# A nanobody against the lipoprotein TssJ

The binder covers a short helix, neighbouring strands and several loops on TssJ, a type VI secretion system lipoprotein from the Bacteroidota/Chlorobiota group. Every structure and outcome here comes from computation rather than experiment.

Target: MKKNIHYILIFSFLIFFIEGCDEGISPEEEPLVAEAHGIEGTLYFTNWPPADSVIDLRLVAFLNYPPVDIISEVLQGRAKYTDKLPYGVDSINFTLILNPLPADTIRCIAVGQQFGNNIQEDWRLVGVYYTPGDSSFPGRVFIPPDSIVGGINIKVDYKKLPPQP

Starting nanobody: QVQLVESGGGLVQAGGSLRLSCAASGSISSDYFMGWYRQAPGKQRELVAAISDNGNTYYADSVKGRFTISRDNAKNTVYLQMNSLKPGDTAVYYCNLKYLGSSDGPQYWGQGTQVTVSS

In silico complex, binder last:
């Protein structure tokens, strides 16, 4: 039996065999909104630079590593990102939903900052996720279907920026 | 809503040139890229060139030096000048506009225009 599936056939459910019984035929398109696919965690910030140097700030999930650059990966569909993050907070919880994304591996999760007015050139990474216990390489995160992987915590210390790829 | 209308495709011999145009209409705000993607038969769609609302440009390595993207802000139109065309440039070329405010934010596509480069 597969679970499955919402809007597509609004009659949903009715059913004769679908509705009548149990489950011989289910609607093909289960609305994926019933299940979320993504990552979540907490960002911690210390040593903020002046506010006017933080023009934009995002958590970014790269599907390719090393990235060519943030904007190029975005335009090529190889990076997903949150809405703009607030300046000046000590911490913030985030959720990044990646629907529709086949079950796959995020190869680098980072916080990116736009520090100048050239949107193509003026980005840097200010924090990188590492698997607990291993800071030798950016943490890769496999996301199973219909799952949100938690515990993606990043410490952003503006006095200790990560190596830039 | 944004609508994109492409023109300028066609058949050309290798070494020739074409100029594609893409006119955008509707409610267009700021912080976006417009550009061109192409898709050859049996291949994935690939980014060719893009230009931001502020004029910053990107080119795929395979077209650098041969293609030039430009824009006319007064007409909300982007152009792709394609010089020194090769048979490998044969594809359907799609205009695109993508807002950068949200990862899943609005993205718009044109209908595509065929470019065929004969050897």
């Amino acid at each position: 039996m597969k679970k499955n599936i919402h809007y597509i056939l609004i009659f949903s459910f009715l059913i004769f065999f679908i509705e009548g019984c149990d489950e011989g035929i289910s609607p093909e398109e289960e609305p994926l909104v019933a299940e979320a696919h993504g990552i979540e965690g907490t960002l911690y910030f210390t040593n903020w630079p002046p506010a006017d140097s933080v023009i934009d700030l995002r958590l970014v999930a790269f599907l390719n590593y090393p990235p060519v650059d943030i904007i190029s990966e975005v335009l090529q569909g190889r990076a997903k990102y949150t809405d703009k993050l607030p300046y000046g907070v000590d911490s913030i919880n985030f959720t990044l939903i990646l629907n529709p994304l086949p079950a796959d591996t995020i190869r680098c999760i980072a916080v990116g900052q736009q520090f100048g007015n050239n949107i193509q050139e003026d980005w840097r990474l200010v924090g990188v996720y590492y698997t607990p216990g291993d800071s030798s390489f950016p943490g890769r995160v496999f996301i199973p279907p219909d799952s949100i992987v938690g515990g993606i915590n990043i410490k952003v210390d503006y006095k200790k920026l990560p190596p830039q790829p | 809503q944004v609508q994109l209308v492409e023109s300028g495709g066609g058949l050309v011999q290798a070494g020739g040139s074409l100029r594609l145009s893409c006119a955008a209409s509707g409610s267009i705000s700021s912080d976006y890229f417009m550009g061109w993607y192409r898709q050859a038969p049996g291949k994935q769609r690939e980014l060719v060139a893009a230009i931001s609302d502020n004029g910053n440009t990107y080119y795929a390595d395979s077209v650098k030096g041969r293609f030039t993207i430009s824009r006319d802000n007064a007409k909300n139109t982007v152009y792709l000048q394609m010089n020194s065309l090769k048979p490998g440039d044969t594809a359907v070329y799609y205009c695109n506009l993508k807002y950068l405010g949200s990862s899943d934010g609005p993205q718009y596509w044109g209908q595509g225009t065929q470019v065929t480069v004969s050897s």

Numbering runs sequentially along each chain, and residues are the binder's unless marked as the target's. Each candidate is compared with the reference, the best design so far.

## CDR2 and CDR3 along the helix and strands

Does Tyr58 to Leu leave predicted binding better or worse?

Prediction: Better. In CDR2, Tyr58 rests against the target's helical Ser72. Leucine keeps that contact and adds target Leu75 and Gln120, so a compact aliphatic side chain probably fits better here. This candidate becomes the reference.

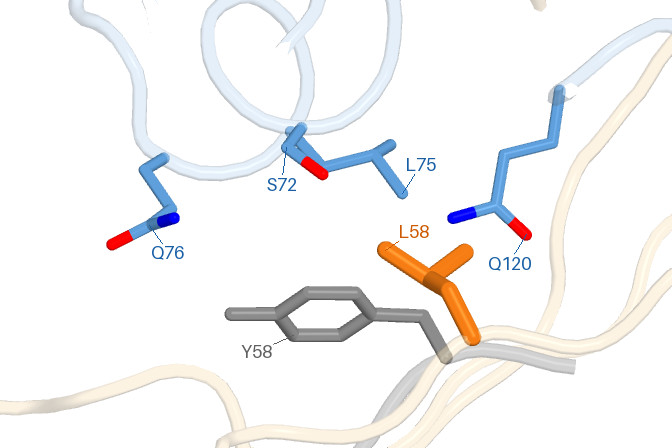
Tyr58 to Leu near target Ser72, Leu75 and Gln120, with the old side chain gray, the new one orange and the target blue. In every panel, a dashed line is a polar contact in that particular model; the text goes by what most predictions agree on, which may be fewer bonds.

If we make Leu100 to Met and Ser103 to Gly in CDR3, do we lose modelled affinity?

Prediction: No, it holds about level. Met100 keeps the backbone hydrogen bond to target Tyr81 and reaches target Leu75. Gly103 trades serine's contacts with target Lys80 and Tyr81 for a backbone bond to target Asp83. A gain and a loss may cancel; the reference stands.

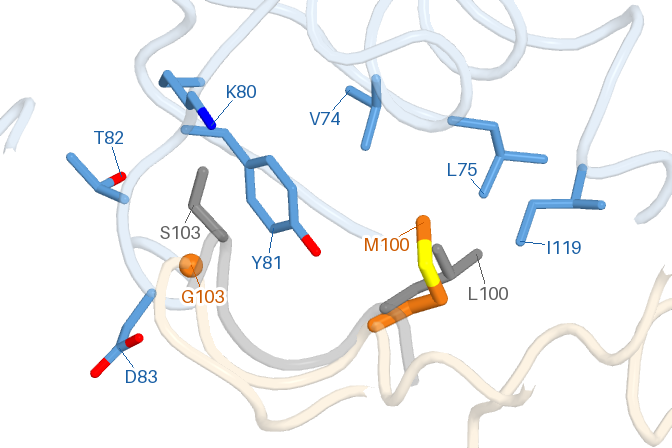
Leu100 to Met and Ser103 to Gly near target Leu75, Lys80, Tyr81 and Asp83.

Do Asn56 to Ser and Leu100 to Met hurt predicted binding?

Prediction: No, they help. Asn56 lies against target Asn118 and Ile119, whereas serine hydrogen-bonds to the backbone of target Asn117 and Ile119. Met100 again reaches target Leu75. Leu58 gains target Ile71 and Ile119, and Tyr59's backbone bonds to target Gln120. Neither replacement can take sole credit, and both enter the reference.

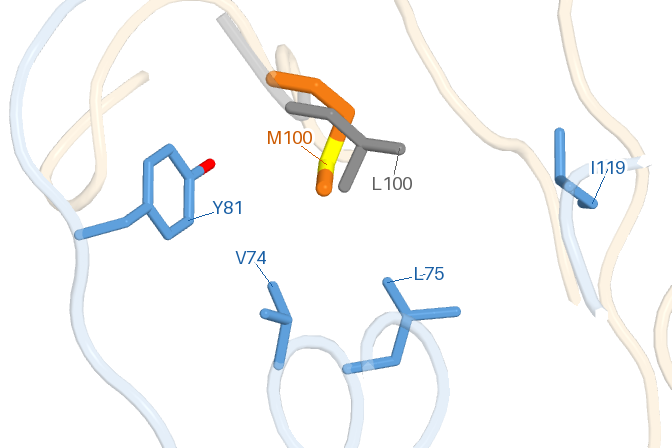
Leu100 to Met near target Val74, Leu75, Tyr81 and Ile119.

Is Leu58 to Ile with Ser102 to Arg a gain or a loss in the model?

Prediction: Seemingly neither. Isoleucine matches leucine's contacts with target Ile71, Ile119 and Gln120. Arg102 loses serine's backbone bond to target Tyr81, while Ser56 and Gly101 also lose hydrogen bonds. The contacts do not explain why this costs so little. The reference stays.

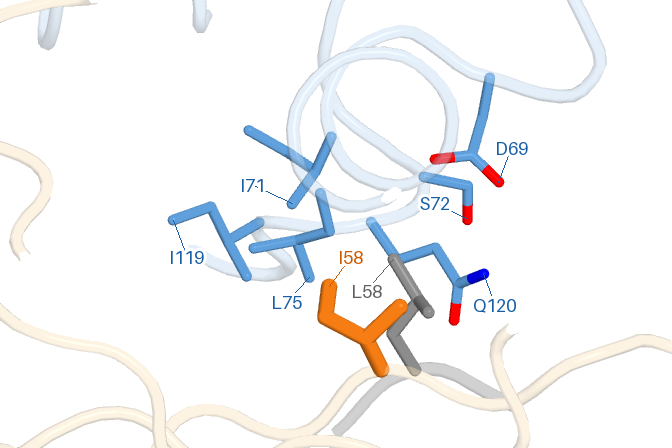
Leu58 to Ile near target Ile71, Ile119 and Gln120.

## CDR3 beside the target's Tyr81

Is predicted binding better or worse with Lys98 to Val?

Prediction: Much worse, so lysine stays. Lys98 only grazes target Tyr81, and valine only grazes target Leu75. Further away, Ser56 loses both hydrogen bonds and Leu58 slips from target Ile119 toward target Leu75. Lysine may support CDR3's shape, but its own contacts leave the large drop unexplained.

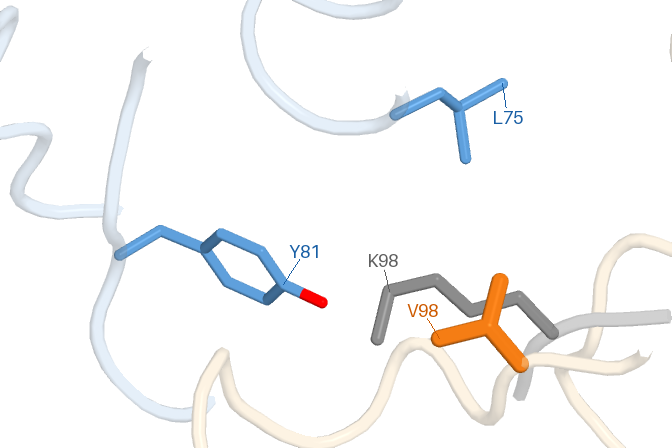
Lys98 to Val near target Leu75 and Tyr81.

If we make Ser103 to Gly alone, does computed affinity fall?

Prediction: Yes, sharply, and serine stays. Ser103 lies against target Tyr81 and bonds to its backbone. Glycine offers only a backbone bond to target Asp83, and Ser56's bonds disappear too. Losing the hydroxyl probably loosens the loop, although the earlier pairing on a different reference tolerated it.

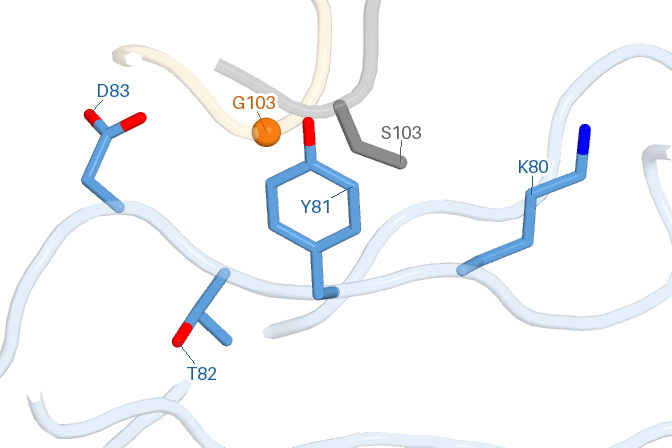
Ser103 to Gly near target Lys80, Tyr81 and Asp83.

## Around the target's Ile119 and the interface rim

Does Thr57 to Leu hurt modelled binding?

Prediction: Yes, it hurts, and threonine is kept. Both side chains merely brush target Ile119 and Gln120, but with leucine, Ser56 loses its bonds and Leu58 leaves target Ile119. The larger residue may unsettle this stretch of CDR2.

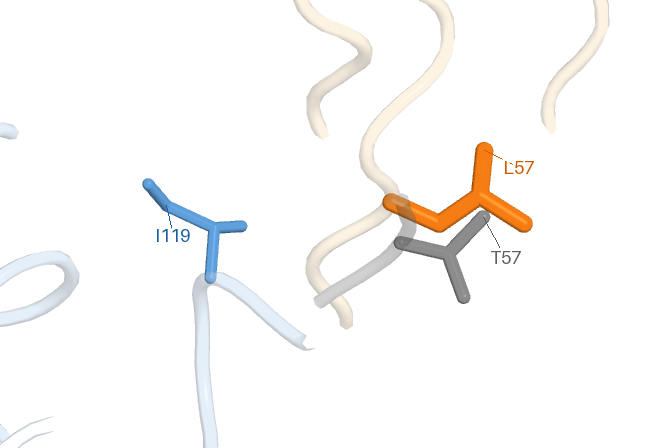
Thr57 to Leu near target Ile119.

Would you expect Phe33 to Leu to be a gain or a loss for binding?

Prediction: Seemingly a gain. In CDR1, Phe33 sits against target Ile71, Leu75 and Ile119, and leucine keeps only the last two. A smaller hydrophobic side chain may settle more easily into this patch, though the contacts alone do not show why. Leu33 joins the reference.

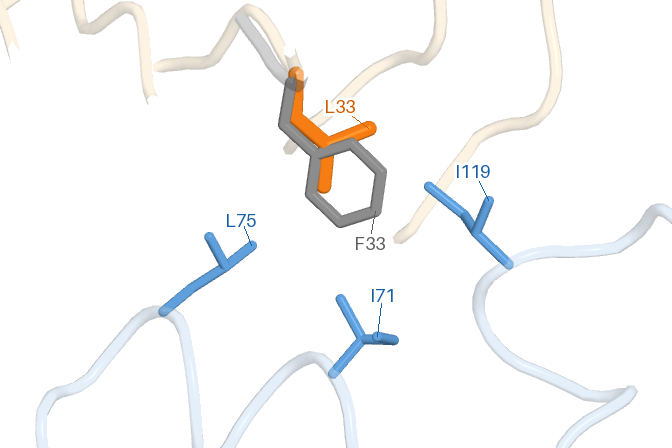
Phe33 to Leu near target Ile71, Leu75 and Ile119.

Does Tyr99 to Phe make predicted binding better or worse?

Prediction: Neither; it looks about equal. Either ring in this CDR3 position hardly meets target Tyr81, so the hydroxyl probably contributes little. The reference is unchanged.

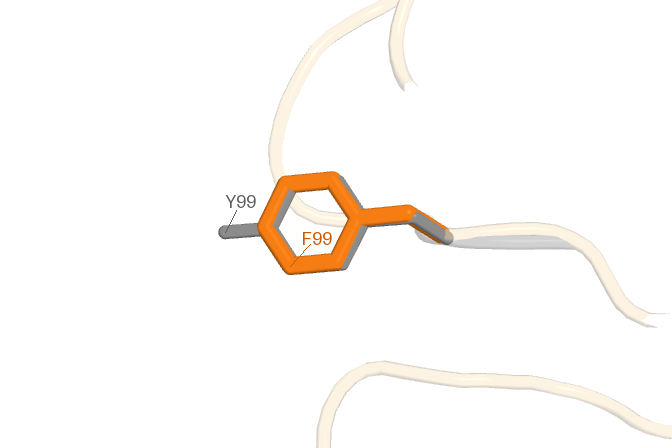
Tyr99 to Phe, with no target residue close enough to draw.

If we make Tyr59 to Asp, do we lose predicted affinity?

Prediction: No, it is kept. This CDR2 position bonds to target Gln120 through its backbone, which aspartate can do equally well. In the framework, Tyr37 loses its packing against target Leu75 and Leu47 its bond to target Gln76, at no evident cost. The reference stands.

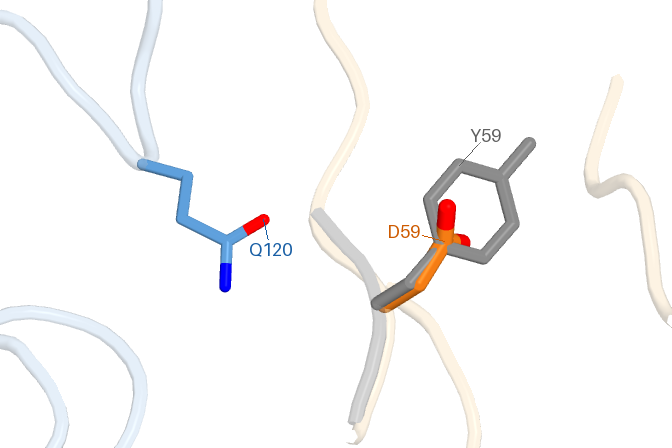
Tyr59 to Asp near target Gln120.

Does Ser56 to Phe hurt binding in the model?

Prediction: Yes, it hurts. The ring lies across target Asn117, Asn118 and Ile119 but cannot reproduce serine's two hydrogen bonds, and some framework contacts with the helix vanish. Exposed backbone probably suits a small polar partner better, and serine stays.

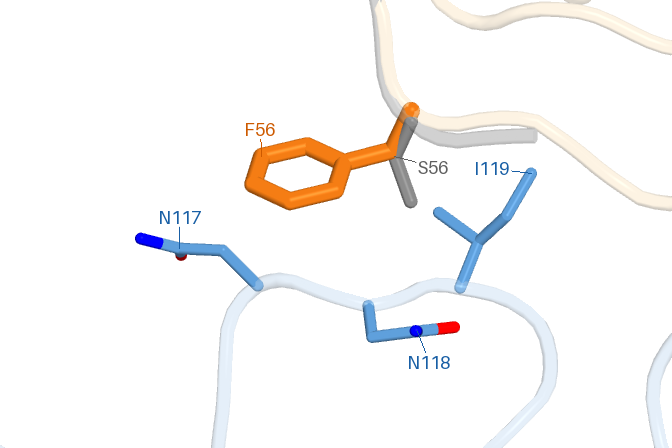
Ser56 to Phe near target Asn117, Asn118 and Ile119.

## The loops flanking the hydrophobic patch

Is Asp104 to Pro a gain or a loss for predicted binding?

Prediction: Seemingly a large loss. Asp104 only skims target Lys80 and Asn99, and proline only the latter. Yet Leu33 leaves target Leu75 and Ile119, and Tyr37 loses its bond to the helix. Asp31 pairs with target Arg58 but also approaches the like charge of target Asp56. Proline's rigid backbone may distort CDR3; aspartate is retained.

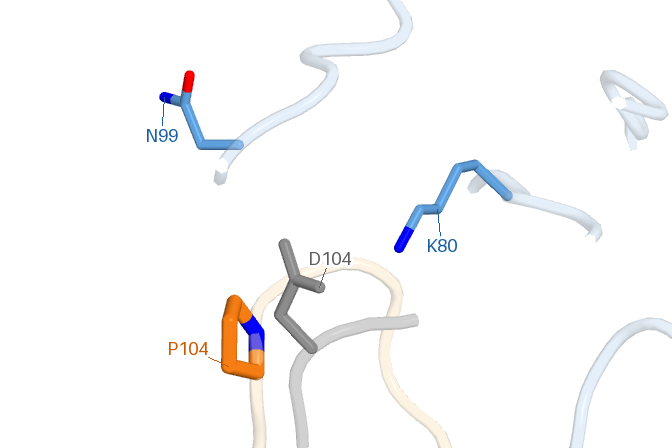
Asp104 to Pro near target Lys80 and Asn99.

Do Thr57 to Ser and Ser102 to Arg leave modelled binding better or worse?

Prediction: Neither. Serine remains as peripheral as threonine, and this time Arg102 keeps the backbone bond to target Tyr81. A bond made by the main chain plausibly leaves the side chain free to vary. The reference stays.

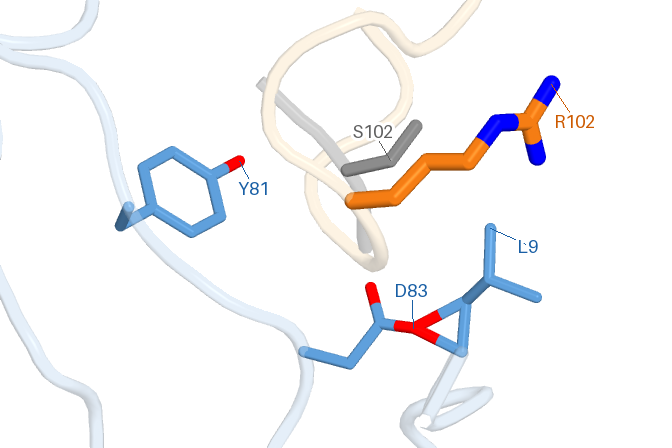
Ser102 to Arg near target Tyr81 and Asp83, with the old binder laid onto the new pose.

If we make Ser56 to His, do we lose computed affinity?

Prediction: Yes, it falls, and serine is kept. Histidine touches target Asn117 and Ile119 without bonding to their backbone. As with phenylalanine, the ring seems too bulky for that geometry, even though this one is polar.

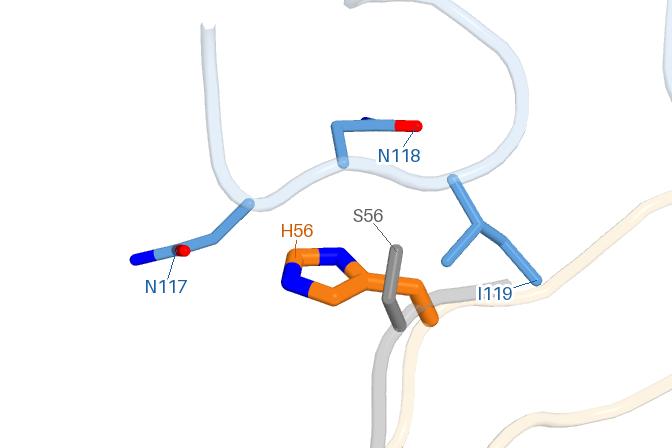
Ser56 to His near target Asn117, Asn118 and Ile119.

Does Leu58 to Lys hurt predicted binding?

Prediction: Yes, badly, so leucine stays. Lysine forms salt bridges with target Asp69 and Glu121 and bonds to the backbone of target Gln120. However, positions 58 and 33 both lose target Ile119, and Leu47 loses contacts with the helix. Exposed charge pairs apparently cannot make up for that packing.

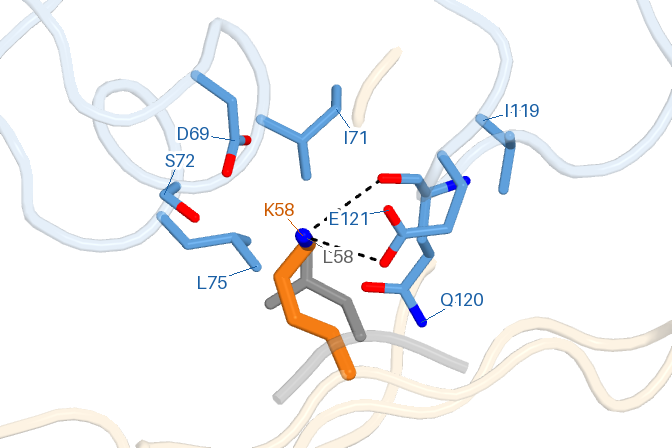
Leu58 to Lys near target Asp69, Ile71, Ile119, Gln120 and Glu121.

Would you expect a gain or a loss in binding from Lys98 to Pro?

Prediction: Seemingly a large loss. Proline presses against target Val74 and Leu75, which lysine only brushes, but the whole pose shifts. CDR1 gains contacts while Tyr37 and Leu47 lose some with the helix. Like valine, proline may fail to support CDR3's shape. The reference stands.

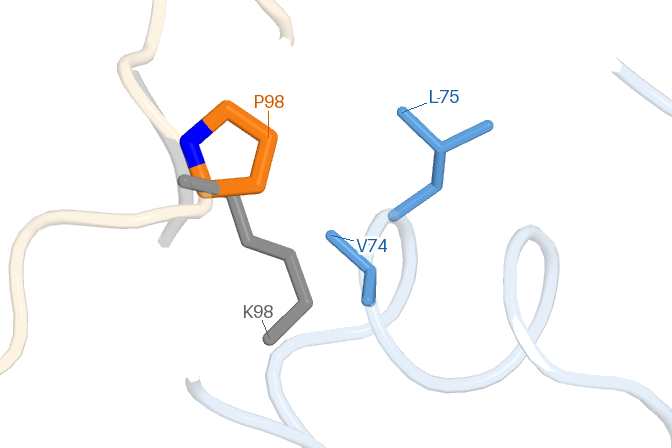
Lys98 to Pro near target Val74 and Leu75, with the old binder laid onto the new pose.

## The whole interface

The best design carries Phe33 to Leu, Asn56 to Ser, Tyr58 to Leu and Leu100 to Met. It is predicted to bind far better than the start, with a confidently modelled interface.

Final nanobody: QVQLVESGGGLVQAGGSLRLSCAASGSISSDYLMGWYRQAPGKQRELVAAISDNGSTLYADSVKGRFTISRDNAKNTVYLQMNSLKPGDTAVYYCNLKYMGSSDGPQYWGQGTQVTVSS

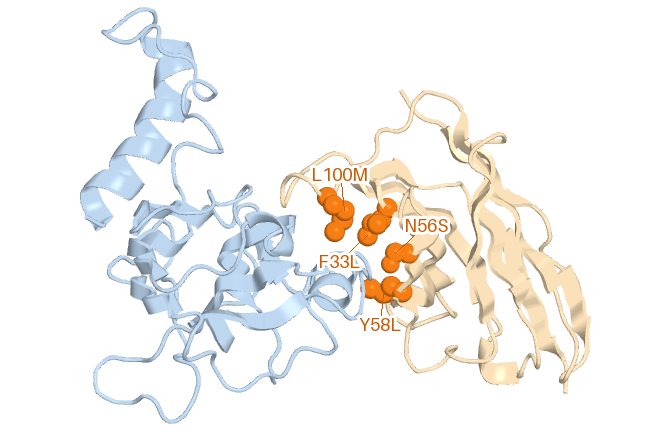
The final complex, with the target pale blue, the binder pale orange and the changed side chains as orange spheres.

The predictions favor aliphatic side chains at binder positions 33 and 58 against the target's Ile71, Leu75 and Ile119 patch. Tyr37, Leu47 and Met100 also cover the helix, though methionine's benefit is never isolated. Position 56 favors a small hydrogen-bonding residue facing the target's loop backbone. CDR3 holds target Tyr81 and Arg58 largely through its main chain, aided by Ser103's hydroxyl.

Positions 59, 99 and 102 appear tolerant of the replacements tried. The predictions argue against rings at 56, leucine at 57, lysine at 58 and glycine at 103. They also favor keeping Lys98 and Asp104, however little these touch the target.